# Designing a nanobody against an acidic surface of VPS25

This site on the ESCRT-II subunit VPS25 of seed plants combines several acidic side chains, a short stretch of strand and a few hydrophobic residues. Covering such a surface strips water from charged and polar groups, so a binder has to repay that cost with well-placed hydrogen bonds, salt bridges and packing.

Target sequence: MQTAGEHKLPHFFHYPPYFTLQPVRETREKQIQLWKELILDYCRAHKIFVIGLEEDFPLFSNPAIERSLNHEAREAFLSALVLDGRAEWMDKSHRQCLILWHRIKDWADIILHFAKENGLEDSVMTVEEIRTGIESRGTDIHGMDRGVLMRALKLLENKGKLAIFKGTSTDDEGVKFSV

Starting nanobody (VHH) sequence: QVQLQESGGGLVQAGGSLRLSCAASGNVSRIRAKGWYRQAPGKERELVASILRSGKADYADSVKGRFTISRDNAKNTVYLQMNSLKPEDTAVYYCAALDRSRPLGGDMFKDEYNYWGQGTQVTVSS

Predicted starting complex, target first:
Amino acid sequence: MQTAGEHKLPHFFHYPPYFTLQPVRETREKQIQLWKELILDYCRAHKIFVIGLEEDFPLFSNPAIERSLNHEAREAFLSALVLDGRAEWMDKSHRQCLILWHRIKDWADIILHFAKENGLEDSVMTVEEIRTGIESRGTDIHGMDRGVLMRALKLLENKGKLAIFKGTSTDDEGVKFSV
Amino acid sequence: QVQLQESGGGLVQAGGSLRLSCAASGNVSRIRAKGWYRQAPGKERELVASILRSGKADYADSVKGRFTISRDNAKNTVYLQMNSLKPEDTAVYYCAALDRSRPLGGDMFKDEYNYWGQGTQVTVSS
């Protein structure tokens, strides 16, 4: 399959005025909504968890129409995701943004489904085994950001769905599923 | 406890096929994963293939495309179909199972599996 970005980019990505923050409020609100959706879809498709504001993120430019988002536009779209609870600034200078293309509670639900599909009741796995092991292949969990995974696992532990513990033979944490 | 019994080993000419079987008995609900290991004389035991409760399987690079792991859950049996056998496949083949209380860990370790069969000899002549 060709890269999902090139085959699934929406029509507005090739519309040059939408690479500049629109001055009319109603148009800007629509522009922001389209960019939020595109950023989330792209990050999910490519398993991107962090966008650097001043780095070469593929959606920040379209060479075919000779357009790039300036700093103001980039910050506006990422800040809009932060207001939605779909992103978090990782530093006070707003240099890097953590993208929650699944919210933490949705990640928790995905992990519960994973546990049920793989028959993991009363099983022990390490956090790295969940992230990179054979059970998670073909799911959004495989290769997910460790920090995001730990936050979702802690939410599940608080709900009594699993227990997190330190292993005696590794530096990695263990997880025992109750479901 | 879980007990594992292999069968199906033997002598075969290069290019031939064999099917190994491993029947599990005892507290089989404890089993998280099953696998086949092999050990040639003077060499370390190596993982050949594994299968999870979900049916997902994994293979060593040296056997991909030639060996297939499968299972019959009603009989608590796992199989290793070995095709296009080569003299370098000659080894004692061990069935192994992982108790659900044990993680596989972040590093591959040869002794992560905690139930083992007695082994069956596979000899591939040229």

Every binding outcome here is computed from predicted structures, and nothing is measured. Numbering is sequential along each chain and follows no antibody scheme. All mutations are in the binder.

In the starting model, binder R32 in CDR1 forms salt bridges with target E129 and E135 and a hydrogen bond to the backbone of target V124. CDR2 gathers around target N118, I134, E135 and R137, while CDR3 runs along the target strand from S123 to T126 and reaches E129. This design is the first lead, and each variant is built on the current lead and compared with it.

## Variant 1

The variant with K to R at position 56 and L to V at position 104 looks, in prediction, like a far worse binder than the current lead. In the lead, K56 in CDR2 rests against target I134 and E135 and hydrogen-bonds to the target backbone at E135 and R137. The backbone of L104 in CDR3 bonds to target E129. Both mutations preserve chemical class, yet the variant has no reliable pose to show which is at fault.

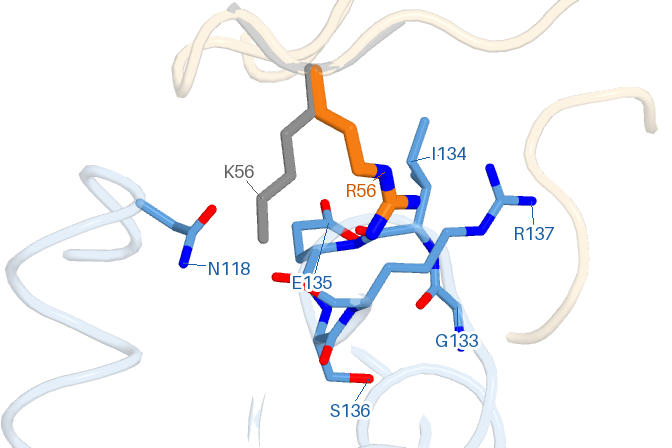
K to R at position 56, overlaid on the earlier pose, with the old side chain gray, the new one orange and target residues including I134, E135 and R137 blue. In every panel, a dashed line is a polar contact in that particular model; the text goes by what most predictions agree on, which may be fewer bonds.

## Variant 2

Introducing L to F at position 104 and G to A at position 105 greatly decreases predicted affinity. Binder G105 only grazes target T126 and E129, but it adjoins the backbone bond made by binder L104. Added bulk may distort this part of CDR3, although the variant's placement is too uncertain to confirm it.

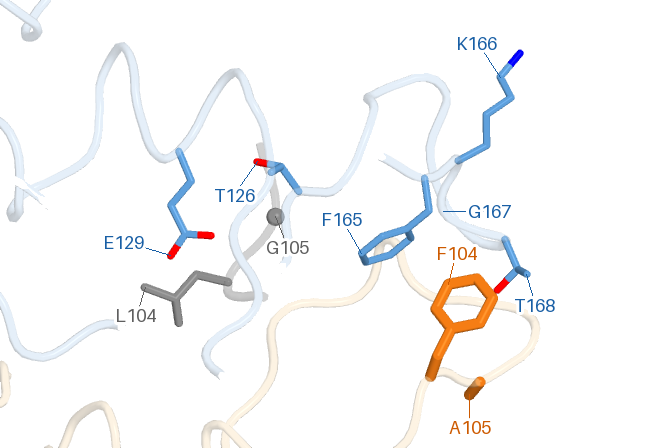
L to F at position 104 and G to A at position 105, overlaid on the earlier pose near target T126 and E129.

## Variant 3

Upon mutation of D to Y at position 58 and S to L at position 101, the complex is expected to form less readily. Binder D58 touches target I134 and pairs with target R137, whereas binder S101 just brushes target V124. No dependable pose emerges, but neutral tyrosine cannot keep the salt bridge, which is a plausible cost.

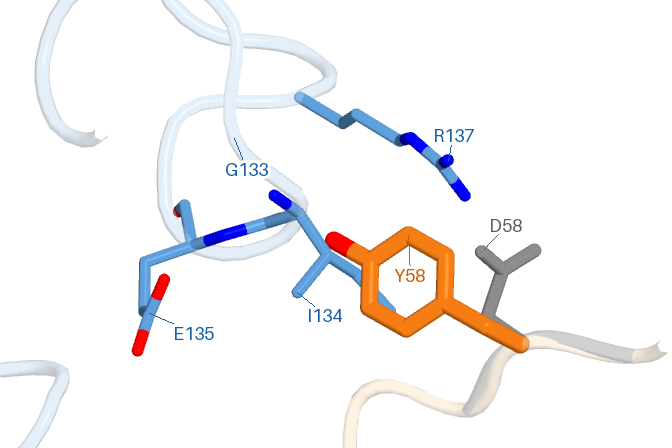
D to Y at position 58, overlaid on the earlier pose near target I134 and R137.

## Variant 4

Relative to the current lead, D to E at position 58, R to V at position 100 and G to T at position 106 strengthen the predicted association. Binder E58 keeps both the contact with target I134 and the salt bridge to R137. Binder V100 gives up arginine's contacts with target E121, D122 and S123 but retains the backbone-to-backbone hydrogen bond with V124. Binder T106 lies against target E128 and T132, where glycine makes no steady contact.

Elsewhere, binder R53 gains a bond to the backbone of target G119, the binder's G105 backbone bonds to target E129, and binder M108 meets target I134. Binder K56 loses its packing against target E135. The loops appear to settle differently, though no single mutation can take the credit. All three are carried forward.

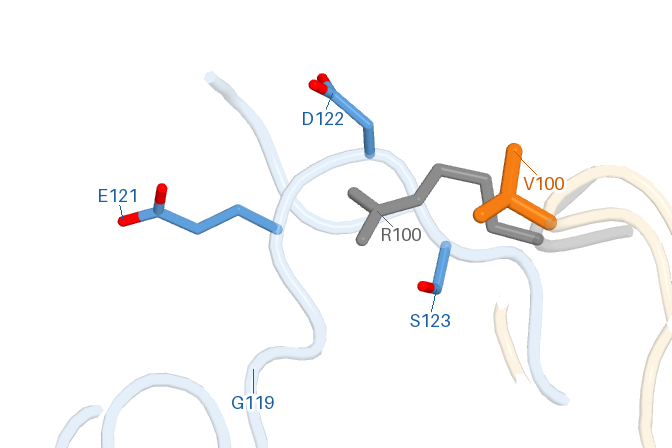
R to V at position 100, with target G119, E121, D122 and S123.

## Variant 5

The variant with K to M at position 56 and E to P at position 112 is predicted to be a better binder than the current lead. Binder position 56 trades a hydrogen bond to the backbone of target E135 for packing against target I134 and E135, which plausibly suits the flexible, nonpolar methionine. Position 112 in CDR3 has no lasting target contact either way, but proline might stiffen the loop, and it removes a negative charge from a binder approaching an acidic site.

Binder R53 also gains a salt bridge to target D122, while binder R32 and V100 pack against target L120 and D122, respectively. This variant becomes the current lead.

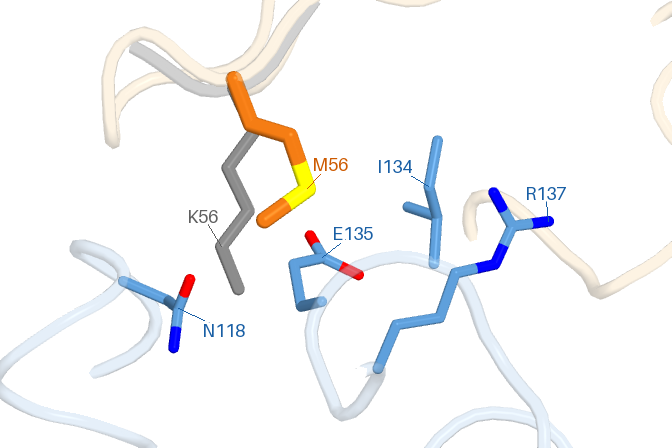
K to M at position 56, with target N118, I134, E135 and R137.

## Variant 6

Introducing R to K at position 32, L to F at position 52 and P to A at position 103 sharply lowers predicted affinity. In the lead, R32 ties together target L120, V124, E129 and E135. Binder L52 covers target I134 and E135, and binder P103 sits on target M125 and T126. Lysine keeps the charge but lacks arginine's broad array of hydrogen-bond donors. That may matter, but without a trustworthy pose it cannot be separated from the two changes in size.

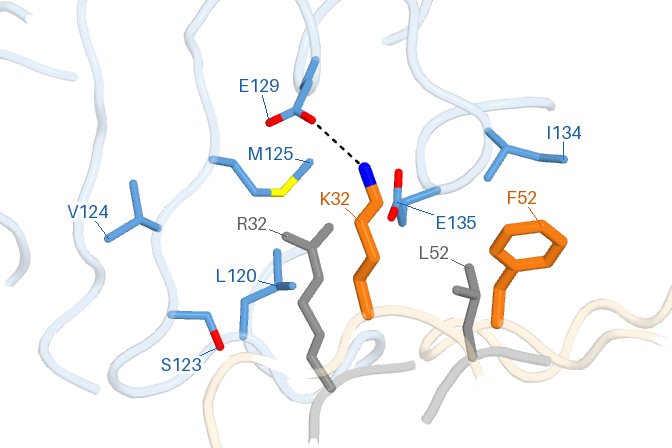
R to K at position 32 and L to F at position 52, with target V124, E129, I134 and E135.

## Variant 7

Upon mutation of R to W at position 102 and L to H at position 104, the complex is predicted to form far less readily. Binder R102 makes only glancing contact with target V124, and binder L104 holds target E129 through its backbone. The new contacts are unresolved, but two aromatic side chains could reshape the loop that presents this bond.

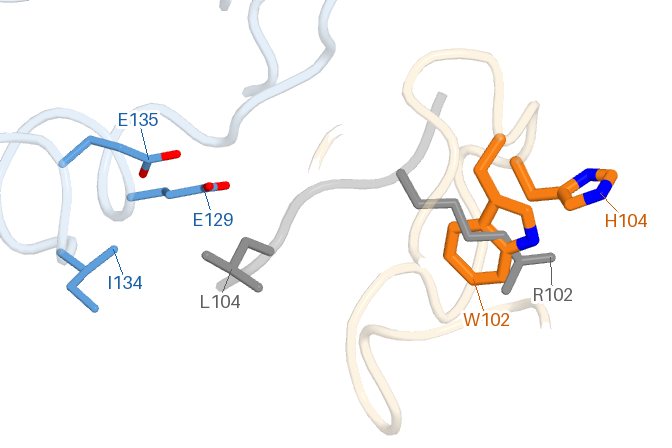
R to W at position 102 and L to H at position 104, overlaid on the earlier pose near target E129, I134 and E135.

## Variant 8

Relative to the current lead, S to A at position 29 and L to G at position 104 greatly weaken the modelled association. Binder S29 in CDR1 scarcely reaches target D122. Glycine at 104 could in principle keep the backbone bond to target E129, yet the binder cannot be placed with confidence. Leucine may help hold CDR3 in shape, although an effect from position 29 is not excluded.

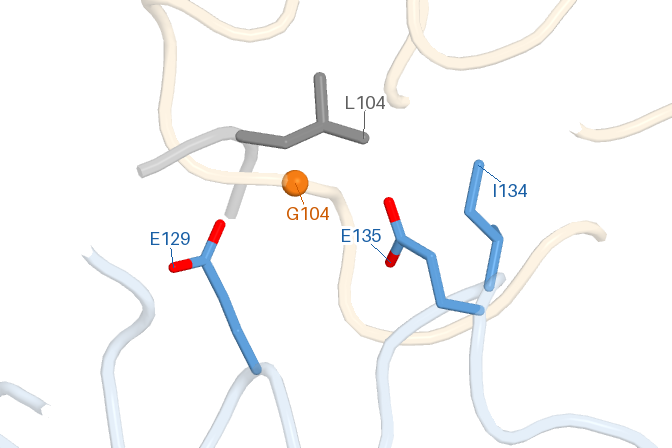
L to G at position 104, with target E129, I134 and E135.

## Variant 9

The variant with S to N at position 54 and D to A at position 111 looks like a better binder in the predictions. In the lead, S54 in CDR2 simply rests against target N118. Asparagine keeps that contact and adds a hydrogen bond, probably helped by its longer reach and an amide that can both donate and accept. Binder position 111 has no steady target contact before or after, though losing its negative charge may contribute. Both mutations pass into the current lead.

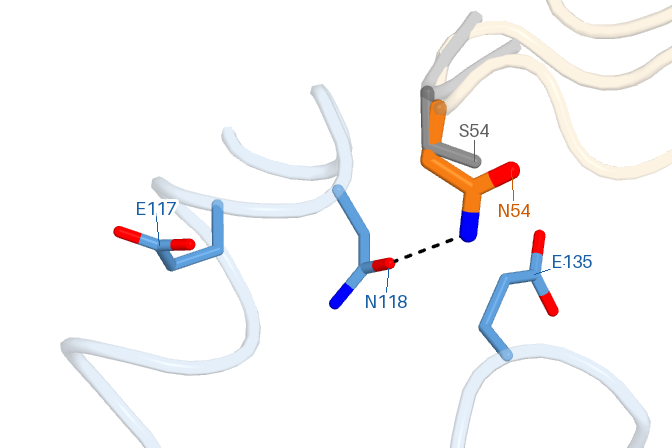
S to N at position 54, with target E117, N118 and E135.

## Variant 10

Introducing L to I at position 52 and G to A at position 105 causes a large drop in predicted affinity. Binder L52 packs against target I134 and E135, and the backbone of binder G105 bonds to target E129. Isoleucine branches closer to the main chain, and alanine disfavors some backbone angles open to glycine. Either could spoil the fit, and no reliable pose distinguishes them.

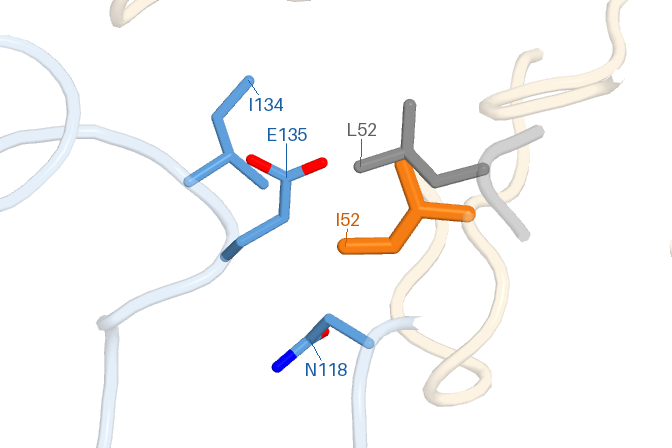
L to I at position 52, with target N118, I134 and E135.

## Variant 11

Upon mutation of S to T at position 101 and P to W at position 103, the complex is expected to form much less readily. Binder S101 is marginal to the interface, whereas P103 lies across target V124, M125 and T126. The variant's placement is uncertain, but tryptophan plausibly sacrifices both proline's compact fit and its restraint on the loop.

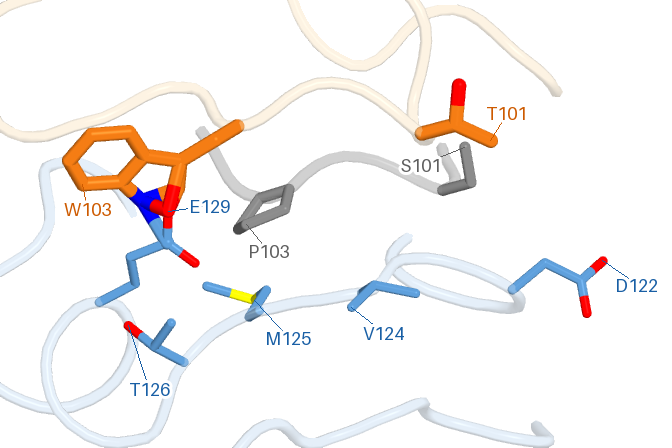
S to T at position 101 and P to W at position 103, with target V124, M125 and T126.

## Variant 12

Relative to the current lead, P to L at position 103 and L to G at position 104 severely weaken the predicted association. In the lead, these neighbors link packing on the target strand to the bond with target E129. Both mutations allow more backbone motion, which may explain why no convincing pose appears.

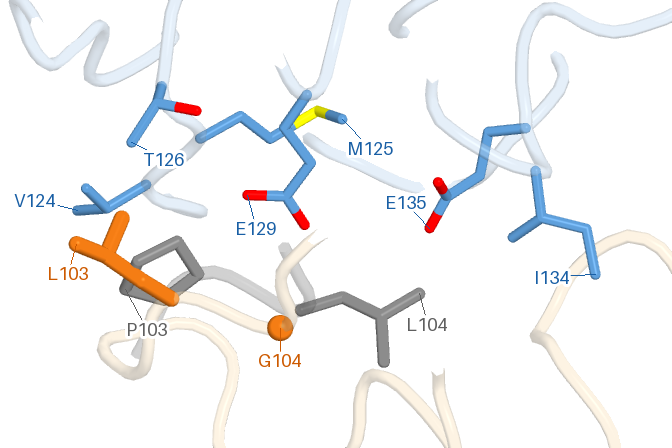
P to L at position 103 and L to G at position 104, with target V124, M125, T126 and E129.

## Variant 13

The variant with R to G at position 102 and G to Y at position 105 is modelled as a far worse binder. Binder R102 has little target contact to lose, but G105 supplies a backbone bond to target E129. With no dependable pose, crowding by tyrosine and loosening of the loop at 102 both remain possible causes.

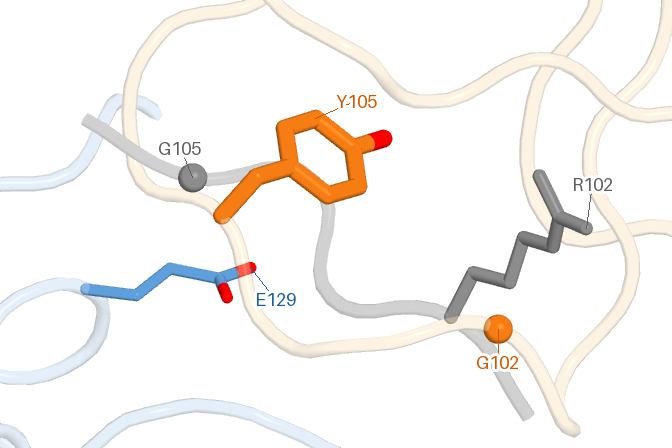
R to G at position 102 and G to Y at position 105, overlaid on the earlier pose near target E129.

## Variant 14

Introducing M to L at position 56 and V to R at position 100 greatly decreases computed affinity. Leucine contacts target I134, as methionine does. The restored arginine bonds to the backbone of target E121, packs against D122 and S123, forms a salt bridge with D122 and keeps the backbone pairing with V124. Binder T106 also picks up target T132.

However, binder R53 loses its own salt bridge to target D122, and binder N54 loses its packing against target N118. The two arginines may compete for one carboxylate, but the contacts do not fully explain so large a decline.

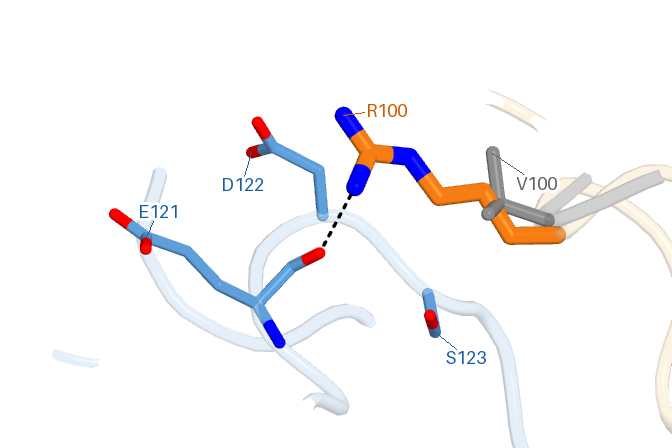
V to R at position 100, with target E121, D122 and S123.

## Variant 15

Upon mutation of L to V at position 104 and T to S at position 106, the complex is predicted to form far less readily. Binder T106 leans on target E128, and serine offers one less methyl group for packing. Valine's branching near the main chain could disturb the backbone bond from position 104 to target E129. The pose is too uncertain to test either idea.

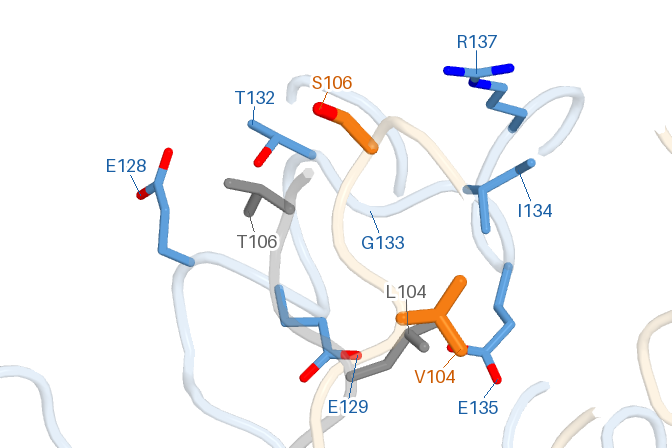
L to V at position 104 and T to S at position 106, with target E128, E129, T132 and I134.

## The final design and what the target favors

The best design is variant 9, which is predicted to bind far better than the start and accumulates the mutations of variants 4, 5 and 9.

Final sequence: QVQLQESGGGLVQAGGSLRLSCAASGNVSRIRAKGWYRQAPGKERELVASILRNGMAEYADSVKGRFTISRDNAKNTVYLQMNSLKPEDTAVYYCAALDVSRPLGTDMFKAPYNYWGQGTQVTVSS

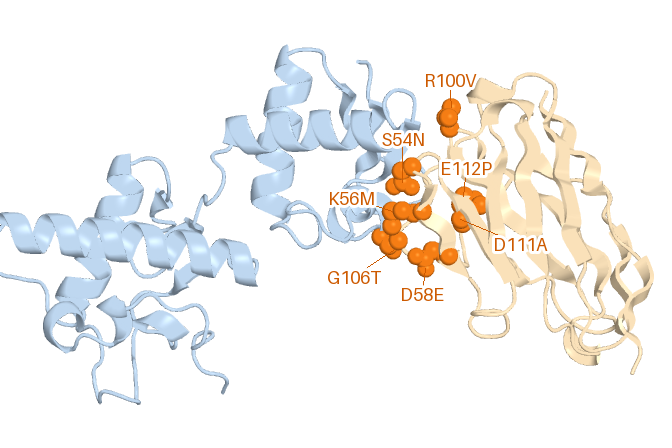
The whole final complex, with the target pale blue, the binder pale orange and side chains that differ from the start as orange spheres.

The predictions favor charges with specific partners: binder R32 for target E129 and E135, binder R53 for target D122, and an acid at position 58 for target R137. They favor nonpolar side chains around target I134, supplied by binder L52, M56 and M108, and an amide at position 54 facing target N118.

In CDR3, the favored arrangement has V100 pairing its backbone with target V124, P103 lying on the target strand, the backbones of L104 and G105 bonding to target E129, and T106 against target E128. Every variant that alters binder P103, L104 or G105 is predicted to bind far worse, although none carries just one mutation. The predictions therefore argue for leaving that segment intact and, more tentatively, against removing the acid at 58, restoring arginine at 100, or assuming that similar side chains are interchangeable at 32 and 52.